Mutating a nanobody against an HPt domain-containing protein

The target is an HPt domain-containing protein from Bacteroidota.

Target sequence: MKYLPKIIDLDYLKKLSGGNTQLVVDMIKLFITEINIEIKLIEKGIVDNDFTLIKASIHNIRGVIHYVGLDKIVKKDLLEIEKLTINHLDTLEIELLFSKTNKQFKRAIDELNDWISLLNVQKTCE

Starting nanobody, numbered sequentially along the chain: QVQLVESGGGSVQPGESLRLSCQASGRGLRRLLMAWYRQAPGKQRELVARIYRSGETEYGDSAWGRFTISRDNTRNTVYLQMTSLNVEDTAVYYCNGLRLPRGGPPGLLSYWGRGTQVTVSS

Predicted complex (target, then binder):
């Protein structure tokens, strides 16, 4: 097993699922899908200088990151991006800060995919 | 709250086709991850197909190449088109919906239908 710094914490999802491993896997897959949708909308908003879209998509992400413990990693930066959408002149500062957070989202998704693989093996061995 | 009702099951001969429907009531299915599962006698429930709100799909091993999941959000309905049915496809087929509520404490996350019987026999 490779050791990398972990940024995902599944304790909350596992509690919500009541120990149902398949439900945890499905919730992880749903989370990944939702995050990817919002990332694309933020990227579009940055290209189009659409601060309303950026703000709405950041808000949506903030509503779900706690399910996998990612709020501990990215919440502060997400709040700062949201503040930058209020008195906007351009998207340059938003783009820089989002680039940083997007690296964390990619790490999170990779880690979550590793978790899906581990949980599926665990399920078949039981 | 969401209630799911399956229909379209029945008895068919090997090689034939069936289309199952799952209709949602209540808040509808637009924001749900929708899936079909099946359970044959004496076996564990297994994933047949899944469709995300993005339209992306996943299929279980037994369904690959023969079954197609689709959704119609305006009719609050999810379909499973089954072709080239064989005896091993005999099972109760269940519709499932899953959501990830935004914000505060979540309500019910997973919804199940009562199931519809599919029987394949010669």
């Amino acid at each position: 097993m490779k050791y990398l710094p972990k940024i995902i914490d599944l304790d909350y999802l596992k509690k919500l699922s009541g120990g149902n491993t398949q439900l945890v896997v499905d919730m992880i897959k749903l989370f990944i899908t939702e995050i990817n949708i919002e990332i694309k909308l933020i990227e579009k908003g940055i290209v189009d200088n659409d601060f309303t879209l950026i703000k709405a998509s950041i808000h949506n992400i903030r509503g779900v990151i706690h399910y996998v413990g990612l709020d501990k990693i990215v919440k502060k930066d997400l709040l700062e991006i949201e503040k930058l959408t209020i008195n906007h002149l351009d998207t340059l500062e938003i783009e820089l800060l989002f680039s940083k957070t997007n690296k964390q989202f990619k790490r999170a998704i990779d880690e979550l995919n590793d978790w899906i693989s581990l949980l599926n093996v665990q399920k078949t061995c039981e | 709250q969401v209630q799911l009702v399956e229909s379209g099951g029945g008895s068919v001969q090997p090689g034939e086709s069936l289309r199952l429907s799952c209709q949602a009531s209540g808040r509808g299915l637009r924001r749900l991850l929708m899936a079909w599962y099946r359970q044959a006698p004496g076996k564990q429930r297994e994933l047949v197909a899944r469709i995300y709100r993005s339209g992306e799909t996943e299929y279980g091993d037994s369904a690959w190449g023969r079954f197609t999941i689709s959704r119609d959000n305006t009719r609050n309905t999810v379909y499973l088109q089954m072709t080239s049915l064989n005896v091993e496809d005999t099972a109760v087929y269940y519709c499932n919906g899953l959501r990830l509520p935004r914000g505060g404490p979540p309500g019910l996350l997973s919804y199940w239908g009562r199931g519809t019987q599919v029987t394949v026999s010669s």

All structures and binding changes here are computational predictions, and none has been confirmed by measurement.

Think of tryptophan in place of the binder's Pro101 as a large downgrade to predicted binding. Both residues hydrogen-bond to target Tyr67 through the backbone, so the big ring adds no contact, while binder Gly103 loses its backbone bond to target Gly63. The bulk may distort this stretch of the CDR3 loop. The starting design stays the running best.

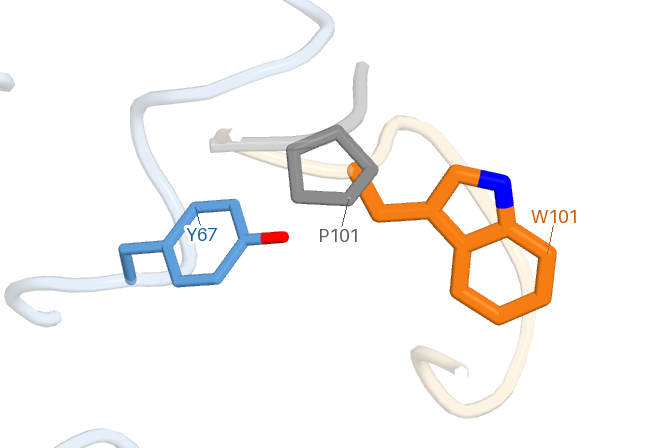
Tryptophan in place of Pro101 beside target Tyr67, with the old side chain gray, the new one orange and the target's residues blue. These views use one predicted model apiece and draw its polar contacts as dashes; the discussion ignores those that don't recur across predictions.

With leucine in place of Tyr52, histidine in place of Arg53 and valine in place of Arg102, predicted affinity is seemingly lower than that of the running best. Leu52 no longer reaches target Thr33, His53 lacks the salt bridge to target Glu34, and Val102 loses the hydrogen bond to target Asn60. The binder shifts and its Arg31 pairs with target Glu34 and Glu38, apparently without making up the difference.

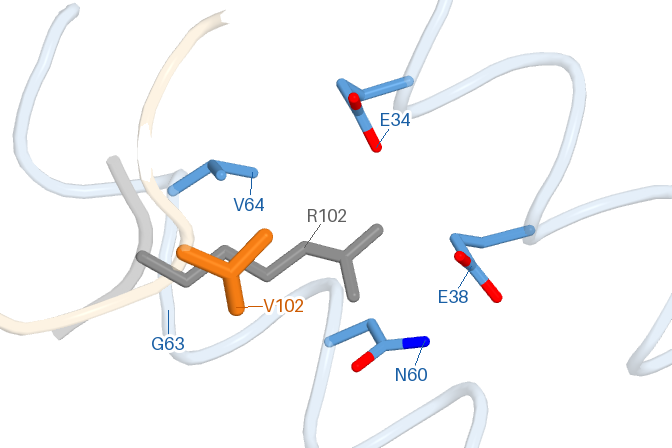
Valine in place of Arg102, with target Glu34, Glu38, Asn60 and Val64.

Phenylalanine in place of Tyr52 is worth a look, because it leaves predicted binding about where it was. The ring still rests on target Lys29, though it lets go of target Thr33. Tyrosine's hydroxyl therefore seems dispensable, but with nothing gained, Tyr52 stays.

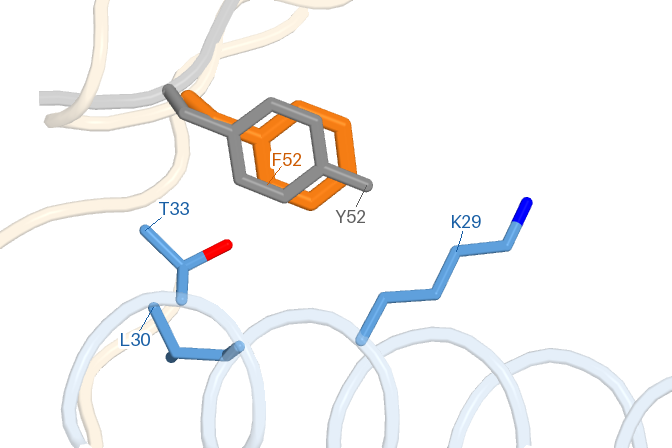
Phenylalanine in place of Tyr52, with target Lys29, Leu30 and Thr33.

The outcome of glutamine in place of Arg50, valine in place of Tyr52 and phenylalanine in place of Leu98 is a large loss of predicted binding. Gln50 trades a salt bridge with target Asp26 for hydrogen bonds to target Asp26 and Lys29, and Val52 falls short of that lysine. Phe98 keeps leucine's partners. The missing charge pair and ring are plausible causes, though neither is tested alone.

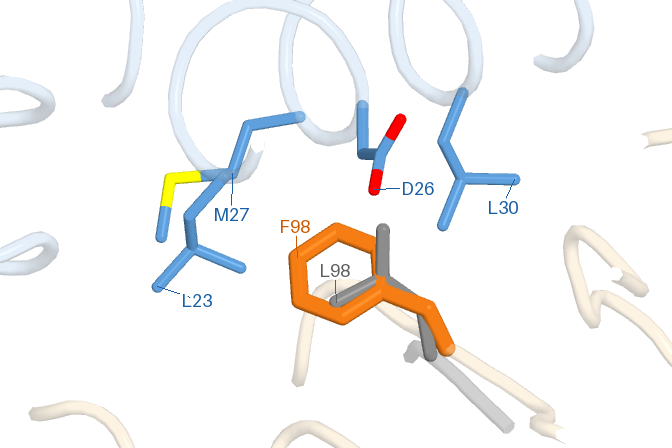
Phenylalanine in place of Leu98, with target Leu23, Asp26, Met27 and Leu30.

Putting tryptophan in place of Tyr52, lysine in place of Arg102 and isoleucine in place of Pro106 renders the binder less potent in the prediction. Lys102 preserves the contacts with target Asn60, and Trp52 swaps target Thr33 for target Leu30. Ile106 has no lasting partner where proline lay against target Leu16, which may contribute to the loss.

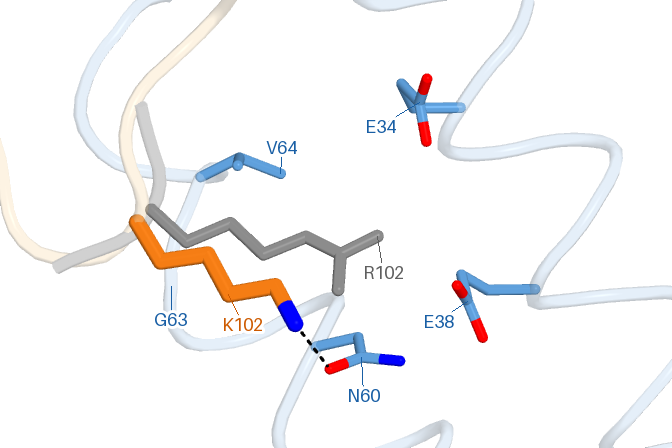
Lysine in place of Arg102, with target Glu34, Glu38, Asn60 and Val64.

Think of phenylalanine in place of both Leu100 and Arg102, plus asparagine in place of Ser110, as a predicted downgrade to binding. Phe100 keeps target Leu30, Phe31, Val64 and Tyr67 as partners and adds target Met27, while position 110 still only grazes target Leu23. However, Phe102 cannot hydrogen-bond to target Asn60, and binder Pro101 and Gly103 lose their backbone bonds to the target. These losses may outweigh the new contacts.

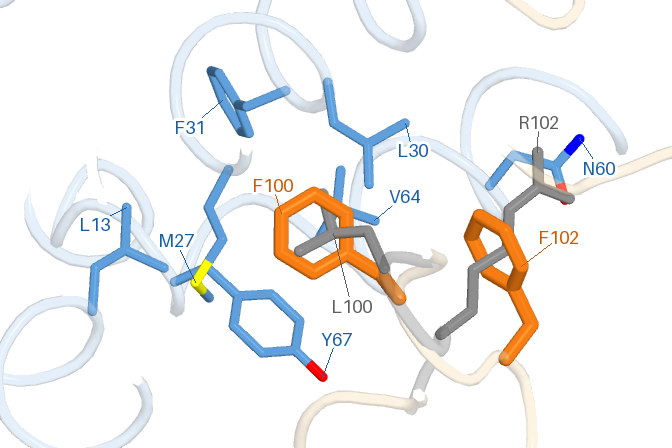
Phenylalanine in place of Leu100 and Arg102, with target Met27, Phe31, Asn60 and Tyr67.

With valine in place of Leu98, leucine in place of Pro106 and alanine in place of Leu109, computed affinity appears lower than that of the running best. Val98 holds target Leu23 but gives up target Asp26, Met27 and Leu30, and Ala109 loses target Leu16. Although Leu106 adds target Tyr12, the shortened side chains probably cover this largely hydrophobic surface too thinly.

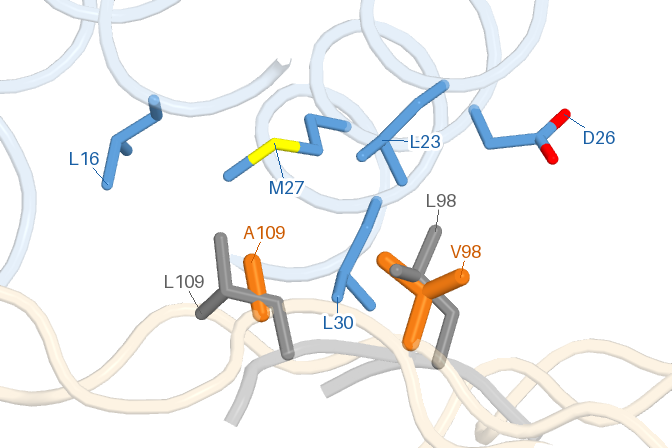
Valine in place of Leu98 and alanine in place of Leu109, with target Leu16, Leu23, Met27 and Leu30.

The mutant with leucine in place of Arg102, isoleucine in place of Leu108 and asparagine in place of Ser110 is worth a look, because it impairs predicted binding. Ile108 picks up target Leu16 and Met27, but Asn110 drifts off the target and Leu102 only brushes target Asn60. Extra hydrophobic contact again seems unable to replace the hydrogen bond at position 102.

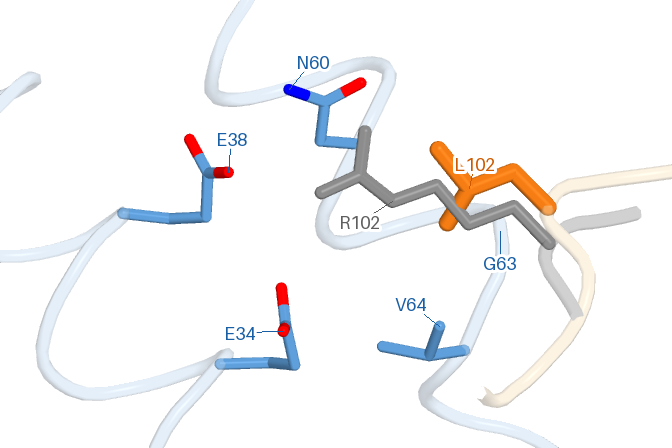
Leucine in place of Arg102, with target Asn60, Gly63 and Val64.

The outcome of phenylalanine in place of both Leu100 and Arg102, with glycine in place of Pro101, is a loss of modelled binding. Phe100 again adds target Met27, while Phe102 leaves target Asn60 for target His59 and Gly63. Gly101 keeps the backbone bond to target Tyr67, but its flexibility may make the loop costlier to hold in shape.

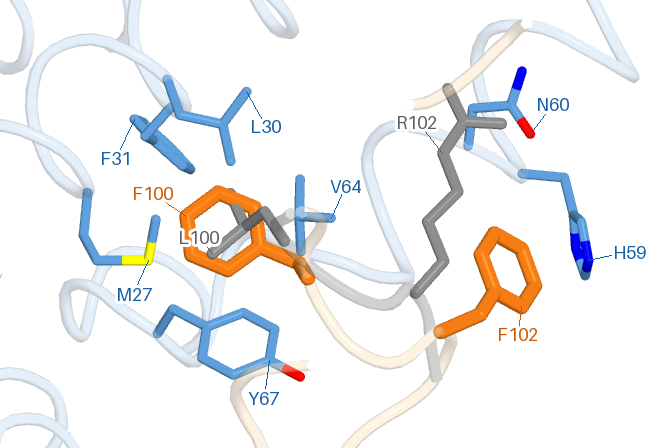
Phenylalanine in place of Leu100 and Arg102, with target Met27, His59, Asn60 and Tyr67.

Putting asparagine in place of Leu33, histidine in place of Tyr52 and tyrosine in place of Leu98 renders the binder far less potent in the prediction. No reliable bound arrangement emerges, so there are no new contacts to read. Both leucines lie against target Leu30 in the running best, and more polar replacements may suit that spot poorly.

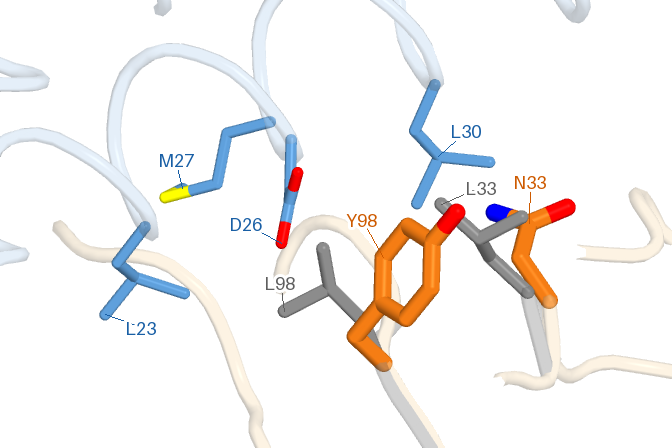
Tyrosine in place of Leu98 and asparagine in place of Leu33, laid onto the earlier design's pose, with target Leu23, Asp26, Met27 and Leu30.

Think of methionine in place of Arg31, aspartate in place of Ser54 and isoleucine in place of Leu108 as a predicted upgrade to binding. Asp54 settles against target Ile37, which serine only grazed, while Met31 and Ile108 have no lasting target contact. Binder Pro106 also gains target Tyr67, and binder Ser110 closes in on target Leu23. A snugger fit may explain it, but no single mutation can take the credit. This mutant becomes the running best.

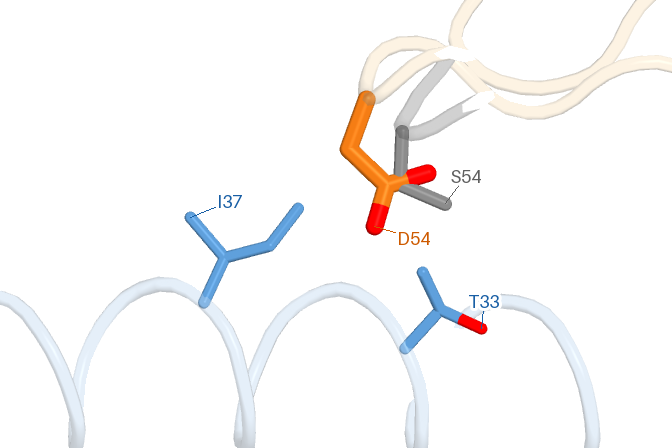
Aspartate in place of Ser54, with target Thr33 and Ile37.

With methionine in place of Leu33, predicted affinity is seemingly higher than that of the running best. Met33 touches target Leu30 more lightly than leucine did, while binder Tyr52 now reaches that residue. This exchange does not clearly explain the gain, but the mutation is tested alone, and Met33 is carried forward.

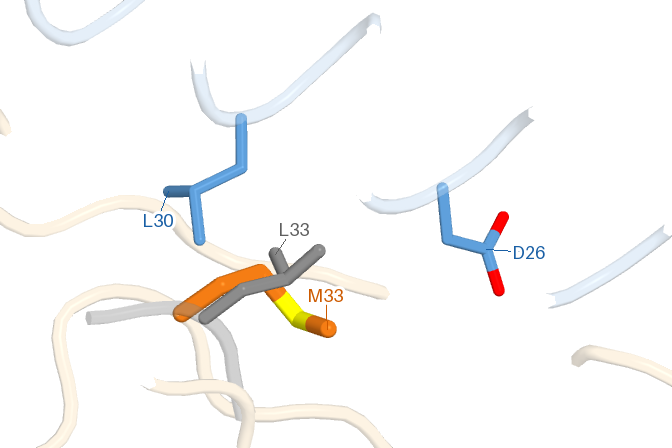
Methionine in place of Leu33, with target Asp26 and Leu30.

Asparagine in place of Gly104 is worth a look, because it hardly moves predicted binding. Asn104 hydrogen-bonds to target Tyr12, which glycine only skimmed, but neighbouring Gly103 loses its backbone bond to target Gly63. The loop's gains and losses may cancel, and Gly104 stays.

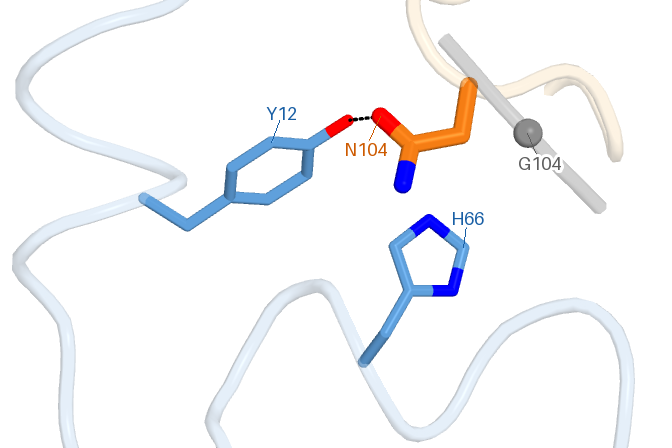
Asparagine in place of Gly104, with target Tyr12 and His66.

The outcome of phenylalanine in place of both Leu29 and Leu100, with arginine in place of Met31, is a loss of predicted binding. Binder positions 29 and 31 have no lasting target contact before or after. The binder shifts, and its Phe100, Met33 and Leu98 gain target Leu30 while its Leu32 and Tyr52 lose it. These contacts leave the loss unexplained, and the mutant is dropped.

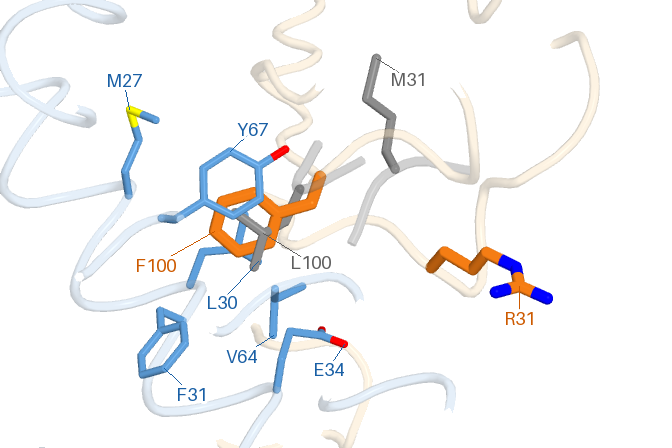
Phenylalanine in place of Leu100 and arginine in place of Met31, with target Leu30, Phe31, Glu34 and Tyr67.

Putting phenylalanine in place of both Leu29 and Leu100, with asparagine in place of Ser110, renders the binder more potent in the prediction. Phe100 adds target Leu30 to target Phe31, Val64 and Tyr67, a patch that should suit an aromatic ring. Phe29 stays clear of the target, and Asn110 loosens the contact with target Leu23. As the binder shifts, its Met33 settles on target Asp26 and Leu30, and its Tyr37 on target Gln22. The previous mutant has the same phenylalanines, so the difference lies in keeping Met31, adding Asn110, or both. All three mutations are carried forward.

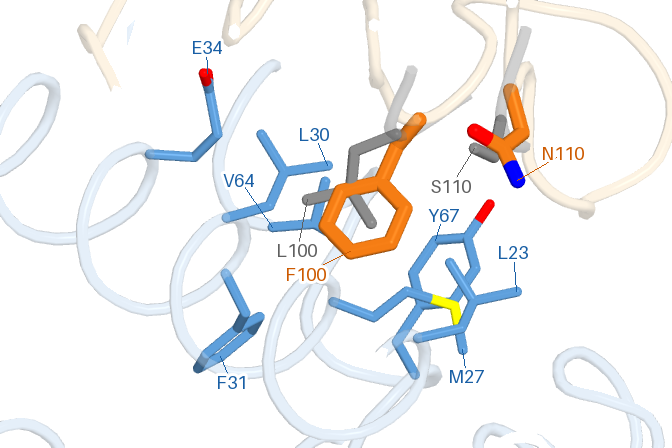
Phenylalanine in place of Leu100 and asparagine in place of Ser110, with target Leu23, Leu30, Phe31 and Tyr67.

Think of asparagine in place of Tyr52, tyrosine in place of Phe100 and histidine in place of Arg102 as a downgrade to computed binding. Asn52 loses target Lys29, and His102 only brushes the target, as arginine does in the running best. Tyr100 keeps the ring's partners and hydrogen-bonds to the backbone of target Met27. That bond may not repay burying a hydroxyl or losing the ring at position 52.

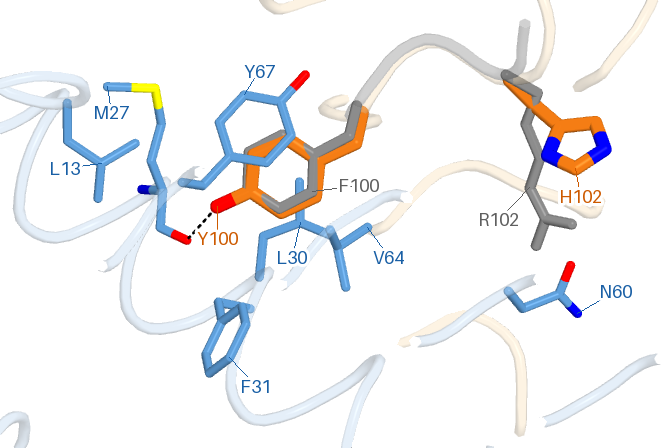
Tyrosine in place of Phe100 and histidine in place of Arg102, with target Met27, Phe31, Asn60 and Tyr67.

With tyrosine in place of Asp54, leucine in place of Phe100 and aspartate in place of Gly107, predicted affinity appears far lower than that of the running best. Tyr54 still meets target Ile37, and Asp107 keeps the backbone bond to target Tyr67. Leu100 gains target Met27 but loses target Phe31 and Val64. A poorly filled patch is one possible cause, and a new charge near hydrophobic surface is another. The mutant is dropped.

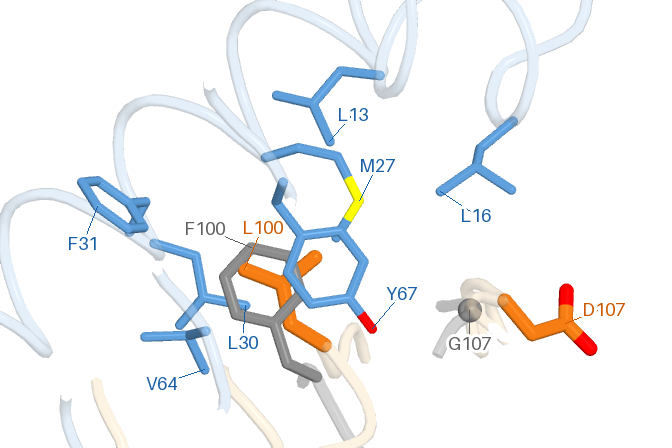
Leucine in place of Phe100 and aspartate in place of Gly107, with target Met27, Phe31, Val64 and Tyr67.

The best design overall carries Phe29, Met31, Met33, Asp54, Phe100, Ile108 and Asn110. It is predicted to bind far better than the start, and its interface is modelled with confidence.

Final sequence: QVQLVESGGGSVQPGESLRLSCQASGRGFRMLMMAWYRQAPGKQRELVARIYRDGETEYGDSAWGRFTISRDNTRNTVYLQMTSLNVEDTAVYYCNGLRFPRGGPPGILNYWGRGTQVTVSS

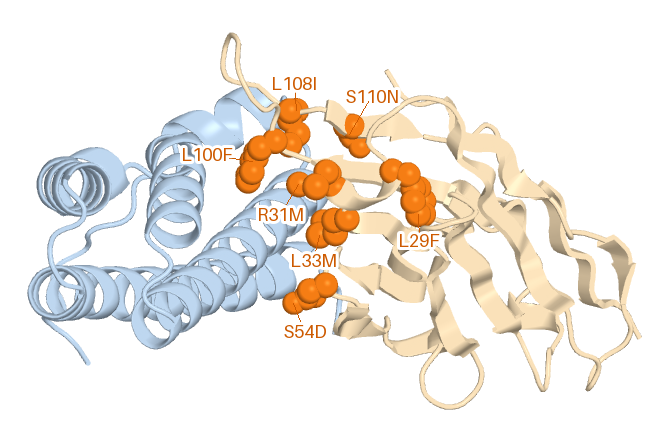
The whole final complex, with the target pale blue, the binder pale orange and the side chains that differ from the start as orange spheres.

Against this target, the predictions favor a hydrophobic centre supplied by CDR3. Binder Leu98 covers target Leu23, Met27 and Leu30, and binder Phe100 covers target Leu30, Phe31, Val64 and Tyr67, although that ring appears in losing mutants too. Beside them, flexible, nonpolar methionine at binder position 33 is the only mutation shown to improve predicted binding by itself.

Around that centre, the predictions favor complementary charges: binder Arg50 with target Asp26, binder Glu58 with target Lys29, and binder Arg53 with target Glu34 and Glu38. They also favor tyrosine or phenylalanine at binder position 52, lying against target Lys29, and a CDR3 backbone that can hydrogen-bond to target Tyr12 and Tyr67.

The clearest thing to avoid in the binder is tryptophan in place of Pro101. The predictions also lean against shortening Leu98 or Leu109, removing the charge of Arg50 or Arg53, and replacing Arg102, though that evidence comes only from combined mutations.